# Shaping a minibinder against a Bifidobacterium protein

Our target was a pyridoxamine 5'-phosphate oxidase family protein from Bifidobacterium.

Target sequence: MTARRNDERTTAGAHRMMRRADREVSDPAQVAAIVASCKIIRIAYMDAEGLTVVPMNFGYVSEGIGNATRPTFYFHSAPIGRKIDAIKAAGNKLSVAFEMETDCEVVAGRVPCNWGEAFKSVVGTGVASIVSDLDESRLALEMLMRQQAGMEHVEFTDQQVRSVTVWKVESDYVTAKVRERPQPRQ

Starting minibinder: DDPEEIRRLVSIVLSVAEILFGDSGSEDDRKEYDFWASLFEQAEKLGSKRTVLGLFRFMLWSAQ

Predicted structure:
Amino acid sequence: MTARRNDERTTAGAHRMMRRADREVSDPAQVAAIVASCKIIRIAYMDAEGLTVVPMNFGYVSEGIGNATRPTFYFHSAPIGRKIDAIKAAGNKLSVAFEMETDCEVVAGRVPCNWGEAFKSVVGTGVASIVSDLDESRLALEMLMRQQAGMEHVEFTDQQVRSVTVWKVESDYVTAKVRERPQPRQ
Amino acid sequence: DDPEEIRRLVSIVLSVAEILFGDSGSEDDRKEYDFWASLFEQAEKLGSKRTVLGLFRFMLWSAQ
Repeated sequence: MTARRNDERTTAGAHRMMRRADREVSDPAQVAAIVASCKIIRIAYMDAEGLTVVPMNFGYVSEGIGNATRPTFYFHSAPIGRKIDAIKAAGNKLSVAFEMETDCEVVAGRVPCNWGEAFKSVVGTGVASIVSDLDESRLALEMLMRQQAGMEHVEFTDQQVRSVTVWKVESDYVTAKVRERPQPRQ
Repeated sequence: DDPEEIRRLVSIVLSVAEILFGDSGSEDDRKEYDFWASLFEQAEKLGSKRTVLGLFRFMLWSAQ
């Protein structure tokens, strides 16, 4: 299946259309469900040392604007390190790309060209920044605990929130893709 | 889940947290230990072994 050519025509702030558009998921609820089932996001960025990719545990909020989901991803990190330095060096506004996937499975076929992989994935871009607002930092830690441990209503004192470094990625473009398992033969 | 099994599990994961954070003497590591210890105490009160193990996995990832 060929990629749709209309991605060059939908140009304002847009990325290219997905190469296999038949796998694209545009329903905000389905995109949110994919994000909710992932544990790890890969964050790619450029700094003075070059291009790098770091896998991160995340939390998120996905209150969309208009008809699209625009998740904000939240992270806890050590207060010193390459990614924190990169965000600071970018004036608290570091351009990033991200990817996550879940439900990956090799799907055998009768012939070699029919072998494939079922999967769910999300890719996108956004802007990374360190969170300094106490209420936002508390929310971020709560969302991290929800996503990673299934903990709701976790209590944090103000001192605990202030003692850790929290950063976020505000997405500006998100695409999702699903390759389903083929239905079993007879 | 058995409360005593959860208590023993939390004791084990706090020992790992001490190894990761508690020996350095640095203020940042003490704060990090205290952060995780508080979370494991809350997880124990929830009475779910899965929650404790999920939190432990998150701690291990954060320490890398």

All the structures and binding changes that follow were computed for each variant, and none was measured.

## The binder's second and third helices

We began with E32D+F35H+L55Y, and predicted binding was weaker than for the starting design, our first baseline. Two of these mutations lay in the binder's second helix and one in its third. Neither design could be placed reliably on the target, so we had no contacts to explain the drop.

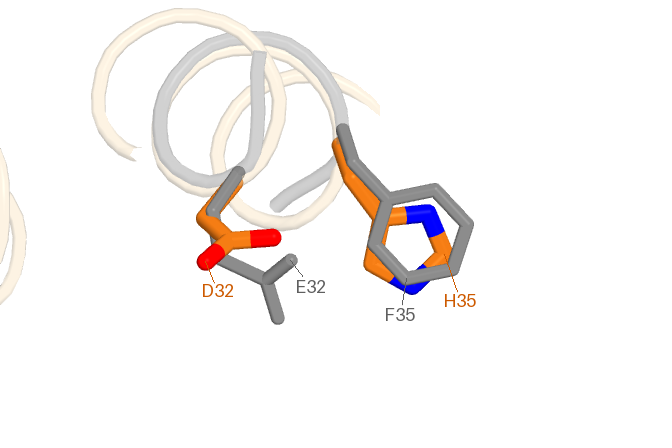
F35H and E32D, with the old binder laid onto the new pose, old side chains gray and new ones orange; target residues, blue in close-ups, were too distant to draw. Throughout, dashed lines are the polar contacts of just the one model drawn; the text follows the consensus of the predictions, so the two can differ.

Next came L46I, which left predicted binding about the same. It exchanged one branched hydrophobic side chain for another in the second helix. The binder's placement remained uncertain, and we kept the baseline.

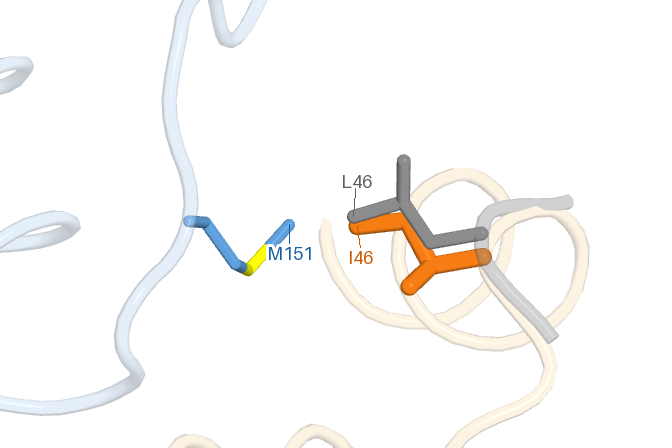
L46I, shown with target M151.

The double mutant L39F+Q42K was expected to be a weaker binder. It put an aromatic ring and a positive charge on the second helix, but without a trustworthy arrangement of the two proteins we could not say which mattered.

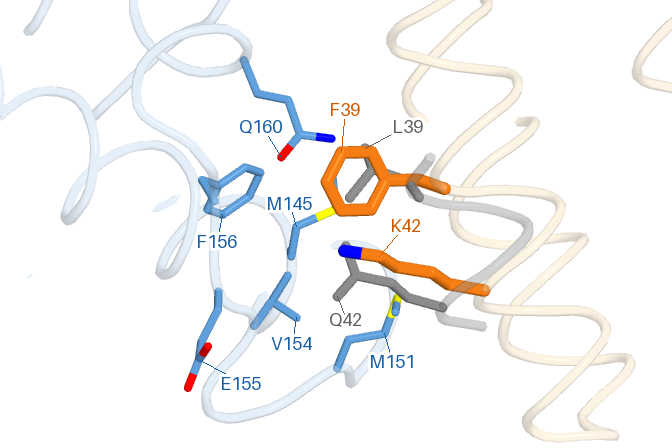
L39F and Q42K, with target M145, M151, V154, E155, F156 and Q160.

With L39F+F58H, predicted binding was again weaker. Here a third-helix phenylalanine became a more polar histidine. It was tempting to blame L39F, shared with the previous mutant, but it was never tested alone, and the binding geometry was still unresolved.

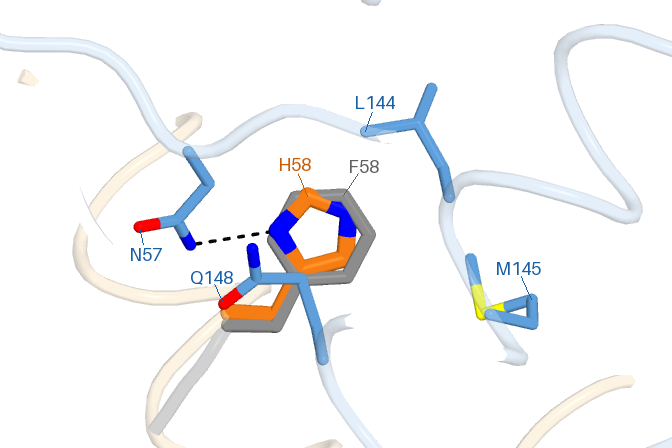
F58H, with target N57, L144, M145 and Q148.

K31G made essentially no difference to predicted binding. It removed a long, charged side chain from the second helix without settling the binder into a definite position, so the starting design remained our baseline.

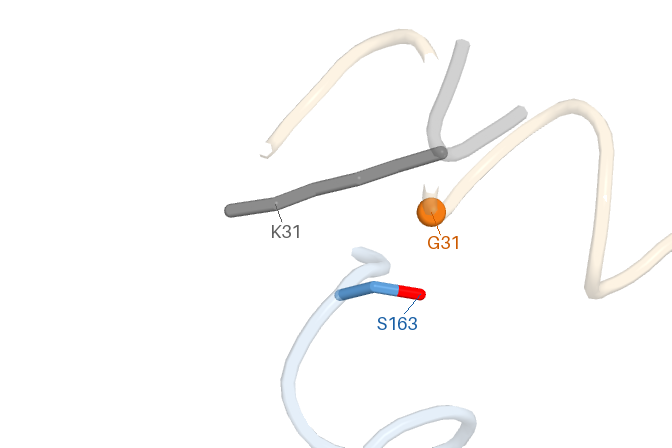
K31G, shown with target S163.

Then came F35M, and predicted binding was stronger. For the first time we had a credible complex, in which binder M35, on the second helix, rested against Q160 in a target helix. Methionine is slimmer and more flexible than phenylalanine, and it may have fitted where a rigid ring could not. That reading also suited the earlier histidine, although that mutation had company. F35M became the baseline.

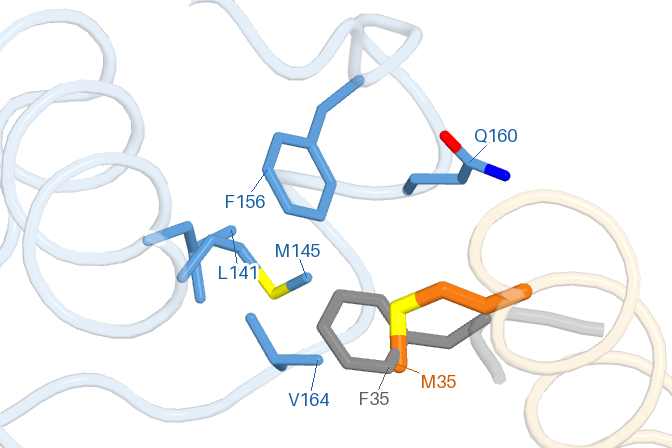
F35M, with target L141, M145, F156, Q160 and V164.

## The target's loops around E155, P79 and M151

Q42Y was expected to be a far weaker binder. In the baseline, binder Q42 reached from the second helix to hydrogen-bond with the backbone of target E155. With tyrosine there, the complex could no longer be placed with confidence. A glutamine amide suits the exposed backbone of a loop, and a bulky ring probably could not reproduce that geometry. We kept the glutamine.

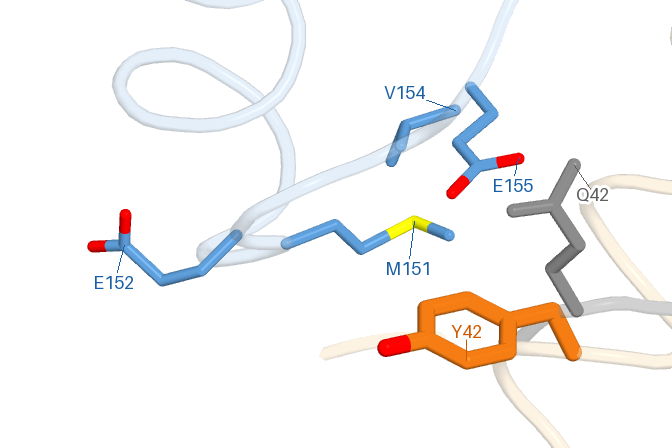
Q42Y, with target M151, E152, V154 and E155.

For D28Y+L46M, at opposite ends of the second helix, predicted binding was stronger. Binder D28 had made no consistent contact, whereas Y28 lay against target A78 and P79. Binder M46 touched target M151, as the leucine had, and binder L55 now reached M151 too.

Aromatic rings often sit well against proline, so the tyrosine offered an attractive explanation, but better packing around target M151 could also have contributed. We carried both mutations forward.

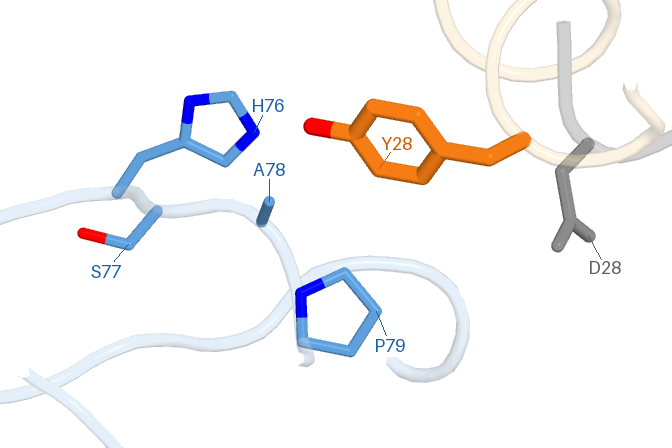
D28Y, with target H76, S77, A78 and P79.

On the third helix, T51K+S62Q gave stronger predicted binding. Binder T51 had simply leaned on target M151. K51 kept that contact, added one with target G150 and hydrogen-bonded to the G150 backbone. Binder S62 had only grazed target N57, while Q62 met target H76, on a strand, and hydrogen-bonded to its backbone.

Elsewhere, binder E32 gained a hydrogen bond to target H76, while binder M35 lost its contact with target Q160 and binder L55 lost target A149 and M151. The longer side chains seemed to reach backbone groups that the short ones could not, though we could not divide the credit. Both entered the baseline.

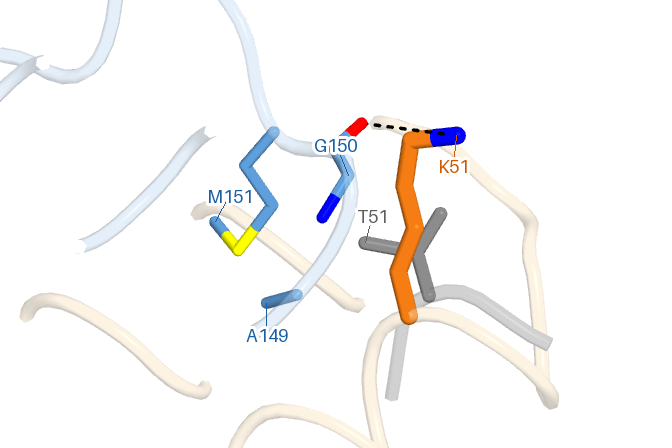
T51K, with target A149, G150 and M151.

## The target's S163 helix and the surface around H76

K31N was expected to be a stronger binder, and we kept it. On the second helix, binder K31 had brushed target Q159 and S163, and N31 brushed only S163. Those faint contacts did not explain the gain. The effect may have been indirect: binder E32 now nestled against target H76, and binder L55 traded target M145 for M151.

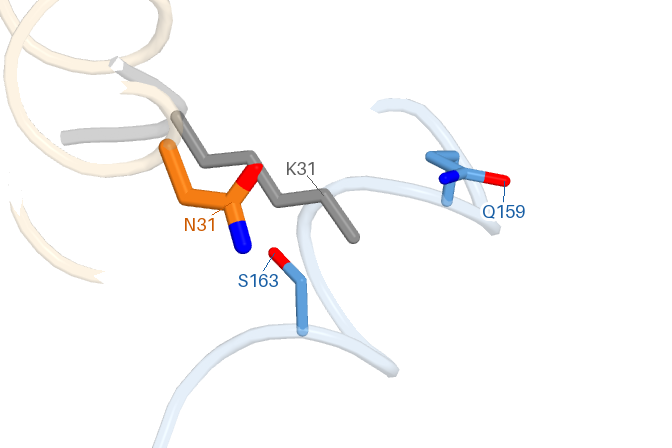
K31N, with target Q159 and S163.

With D34P+W61Q+Q62S, predicted binding was weaker. Binder position 34 skimmed target Q160 both before and after. Binder W61 had covered target I40, P55 and N57, whereas Q61 touched only N57, with a new hydrogen bond. Shortening binder Q62 to serine removed its bond to the target H76 backbone.

Binder Y28 gained a bond to the target S77 backbone, and binder M35 reached target Q160 and V164, but binder E32 lost its packing on target H76 and binder K51 its bond to target G150. The lost backbone bonds might have mattered, as might a proline inside the second helix, since proline disrupts helical hydrogen bonding. The baseline stayed.

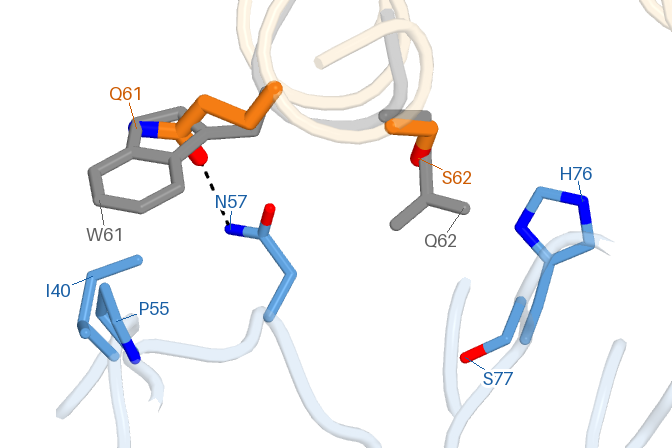
W61Q and Q62S, with target I40, P55, N57, H76 and S77.

Y28Q+A43I made predicted binding far weaker. Binder Q28 still touched target P79 but had let go of A78, while binder I43, also on the second helix, met target M151 just as alanine had. Binder E32 stopped packing against target H76, and binder K51 against target M151.

Some changes looked helpful: binder M35 reached target V164, and binder R57 hydrogen-bonded to target Q148 and touched target K39 without their positive charges sitting close. Perhaps these could not offset losing the aromatic ring, or perhaps isoleucine crowded the M151 loop. Neither mutation was kept.

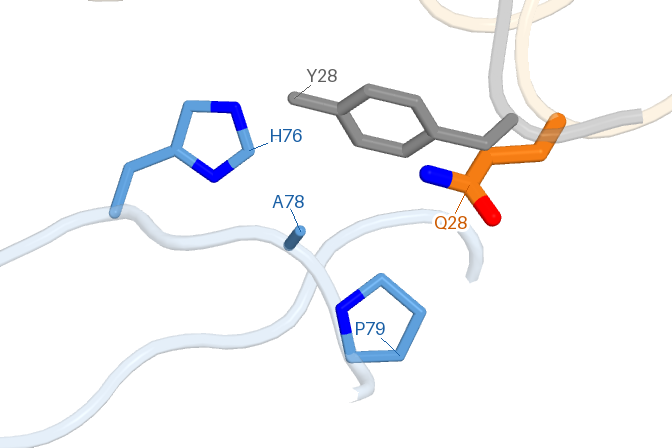
Y28Q, with target H76, A78 and P79.

The triple mutant N31D+E32M+K51S was expected to be a weaker binder. Binder D31 sat more firmly against target S163 than N31 had. Binder M32 contacted target V164, giving up the glutamate's hydrogen bond and packing with target H76, although binder F58 now touched that histidine. Binder S51 stayed against target M151, with its backbone partner shifted from target G150 to A149.

A methionine cannot replace a carboxylate as a hydrogen-bond partner for histidine, which made E32M a plausible cause, though not an isolated one. We stayed with the baseline.

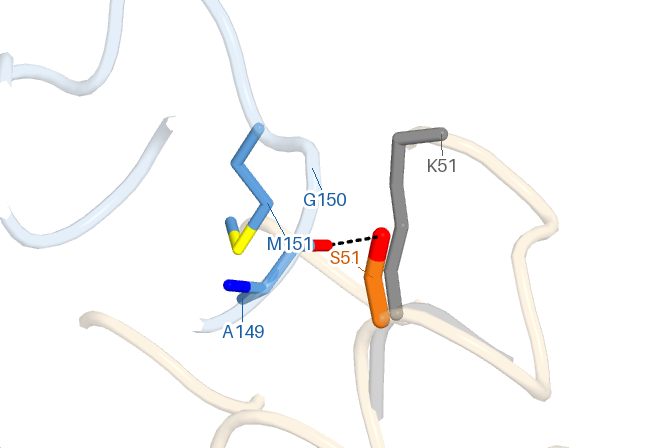
K51S, with target A149, G150 and M151.

## The target's N57 strand and A149 helix

For W61D, predicted binding was stronger. Near the end of the third helix, the tryptophan had spread across target I40, P55 and N57. The aspartate touched only N57, but formed a hydrogen bond with it. The gain came even though binder K51 lost its bond to the target G150 backbone.

Apparently this spot preferred a compact polar partner to a broad aromatic surface. Glutamine had also bonded to target N57 in an earlier mutant, where the accompanying mutations may have masked any benefit. D61 joined the baseline.

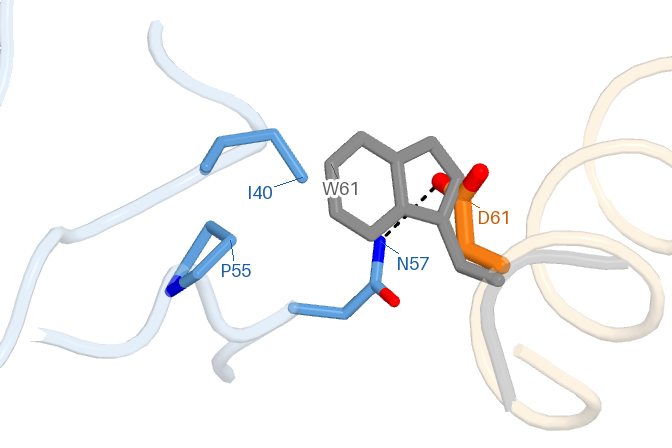
W61D, with target I40, P55 and N57.

I19E+A37T+G54N was expected to be a stronger binder. Binder positions 19 and 37, on the first and second helices, had no lasting target contact before or after. On the third helix, binder G54 had scarcely reached target Q148 and A149, whereas N54 settled against A149. Binder D34 gained a hydrogen bond to target Q160, and binder K51 recovered its bond to target G150.

Filling the space beside a glycine was the most visible explanation, but the other mutations could have acted through the binder's own fold. All three were carried forward.

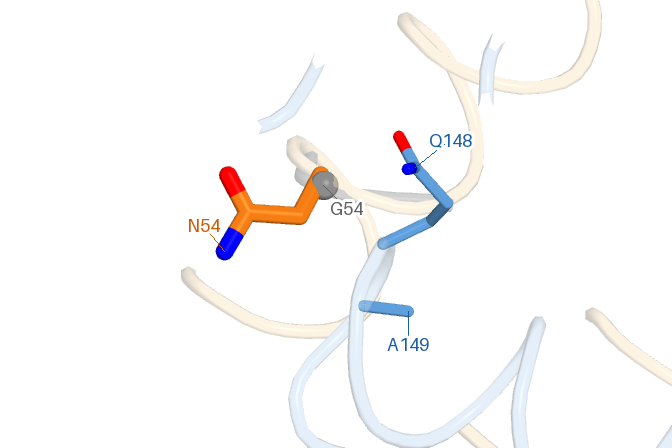
G54N, with target Q148 and A149.

With D61G, predicted binding was weaker. Glycine lost both the hydrogen bond and the packing with target N57. Farther away, binder Y28 left target A78 and P79, and binder E32 lost its bond to target H76. New contacts from binder M35 and S38 to target Q160, and from binder L55 to target M151, did not compensate. This suggested that aspartate had offered more than relief from tryptophan's bulk, and we retained it.

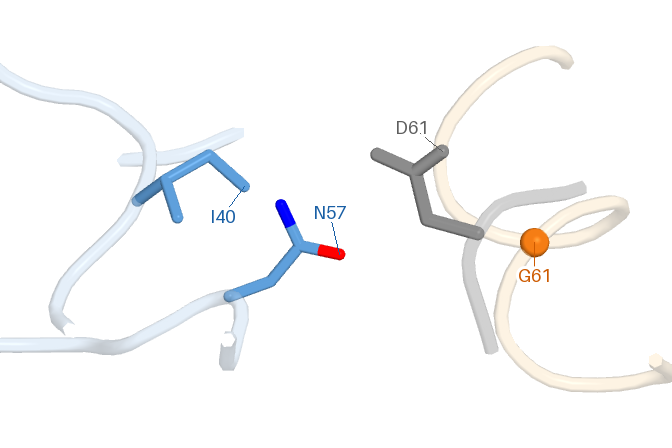
D61G, with target I40 and N57.

## The whole interface

The best design overall was the baseline that emerged from I19E+A37T+G54N. Relative to the start it carried I19E+D28Y+K31N+F35M+A37T+L46M+T51K+G54N+W61D+S62Q. Its predicted binding was far stronger, and its interface was modelled with confidence.

Final sequence: DDPEEIRRLVSIVLSVAEELFGDSGSEYDRNEYDMWTSLFEQAEKMGSKRKVLNLFRFMLDQAQ

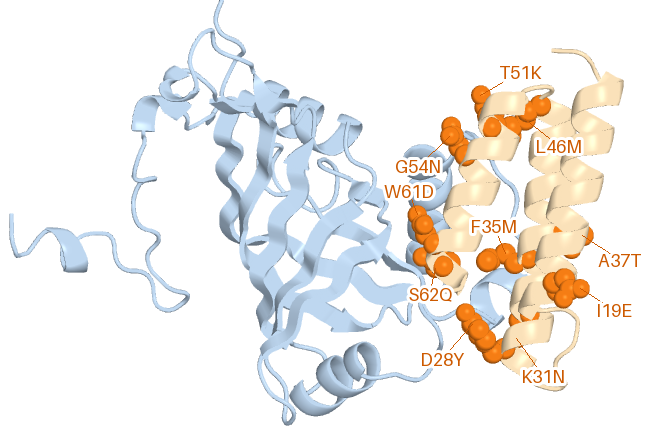
The whole final complex, with the target pale blue, the binder pale orange and side chains that differed from the start as orange spheres.

So what did this target want? The predictions favored a hydrophobic center built from the binder's second and third helices. Binder M35 and L39 met target F156; binder L39, L55 and F58 gathered around target M145; and binder A43, M46 and K51 lay against target M151. Flexible methionine at binder position 35 had the clearest support here, having been tested alone.

Around that center, they favored polar side chains able to reach a partner. Binder Q42, K51, R57 and Q62 bonded to the backbones of target E155, G150, Q148 and H76, respectively, while the binder's acidic E32, D34 and D61 bonded to target H76, Q160 and N57. The favored design also laid a tyrosine at position 28 over target A78 and P79, and compact asparagines at 31 and 54 against target S163 and A149.

As for what to avoid in the binder, single mutations argued against phenylalanine at 35, tyrosine at 42, lysine at 31, and either tryptophan or glycine at 61. More tentatively, because the mutations came in groups, the predictions disfavored proline within the second helix, extra bulk at 39 or 43, and giving up Y28, E32 or Q62.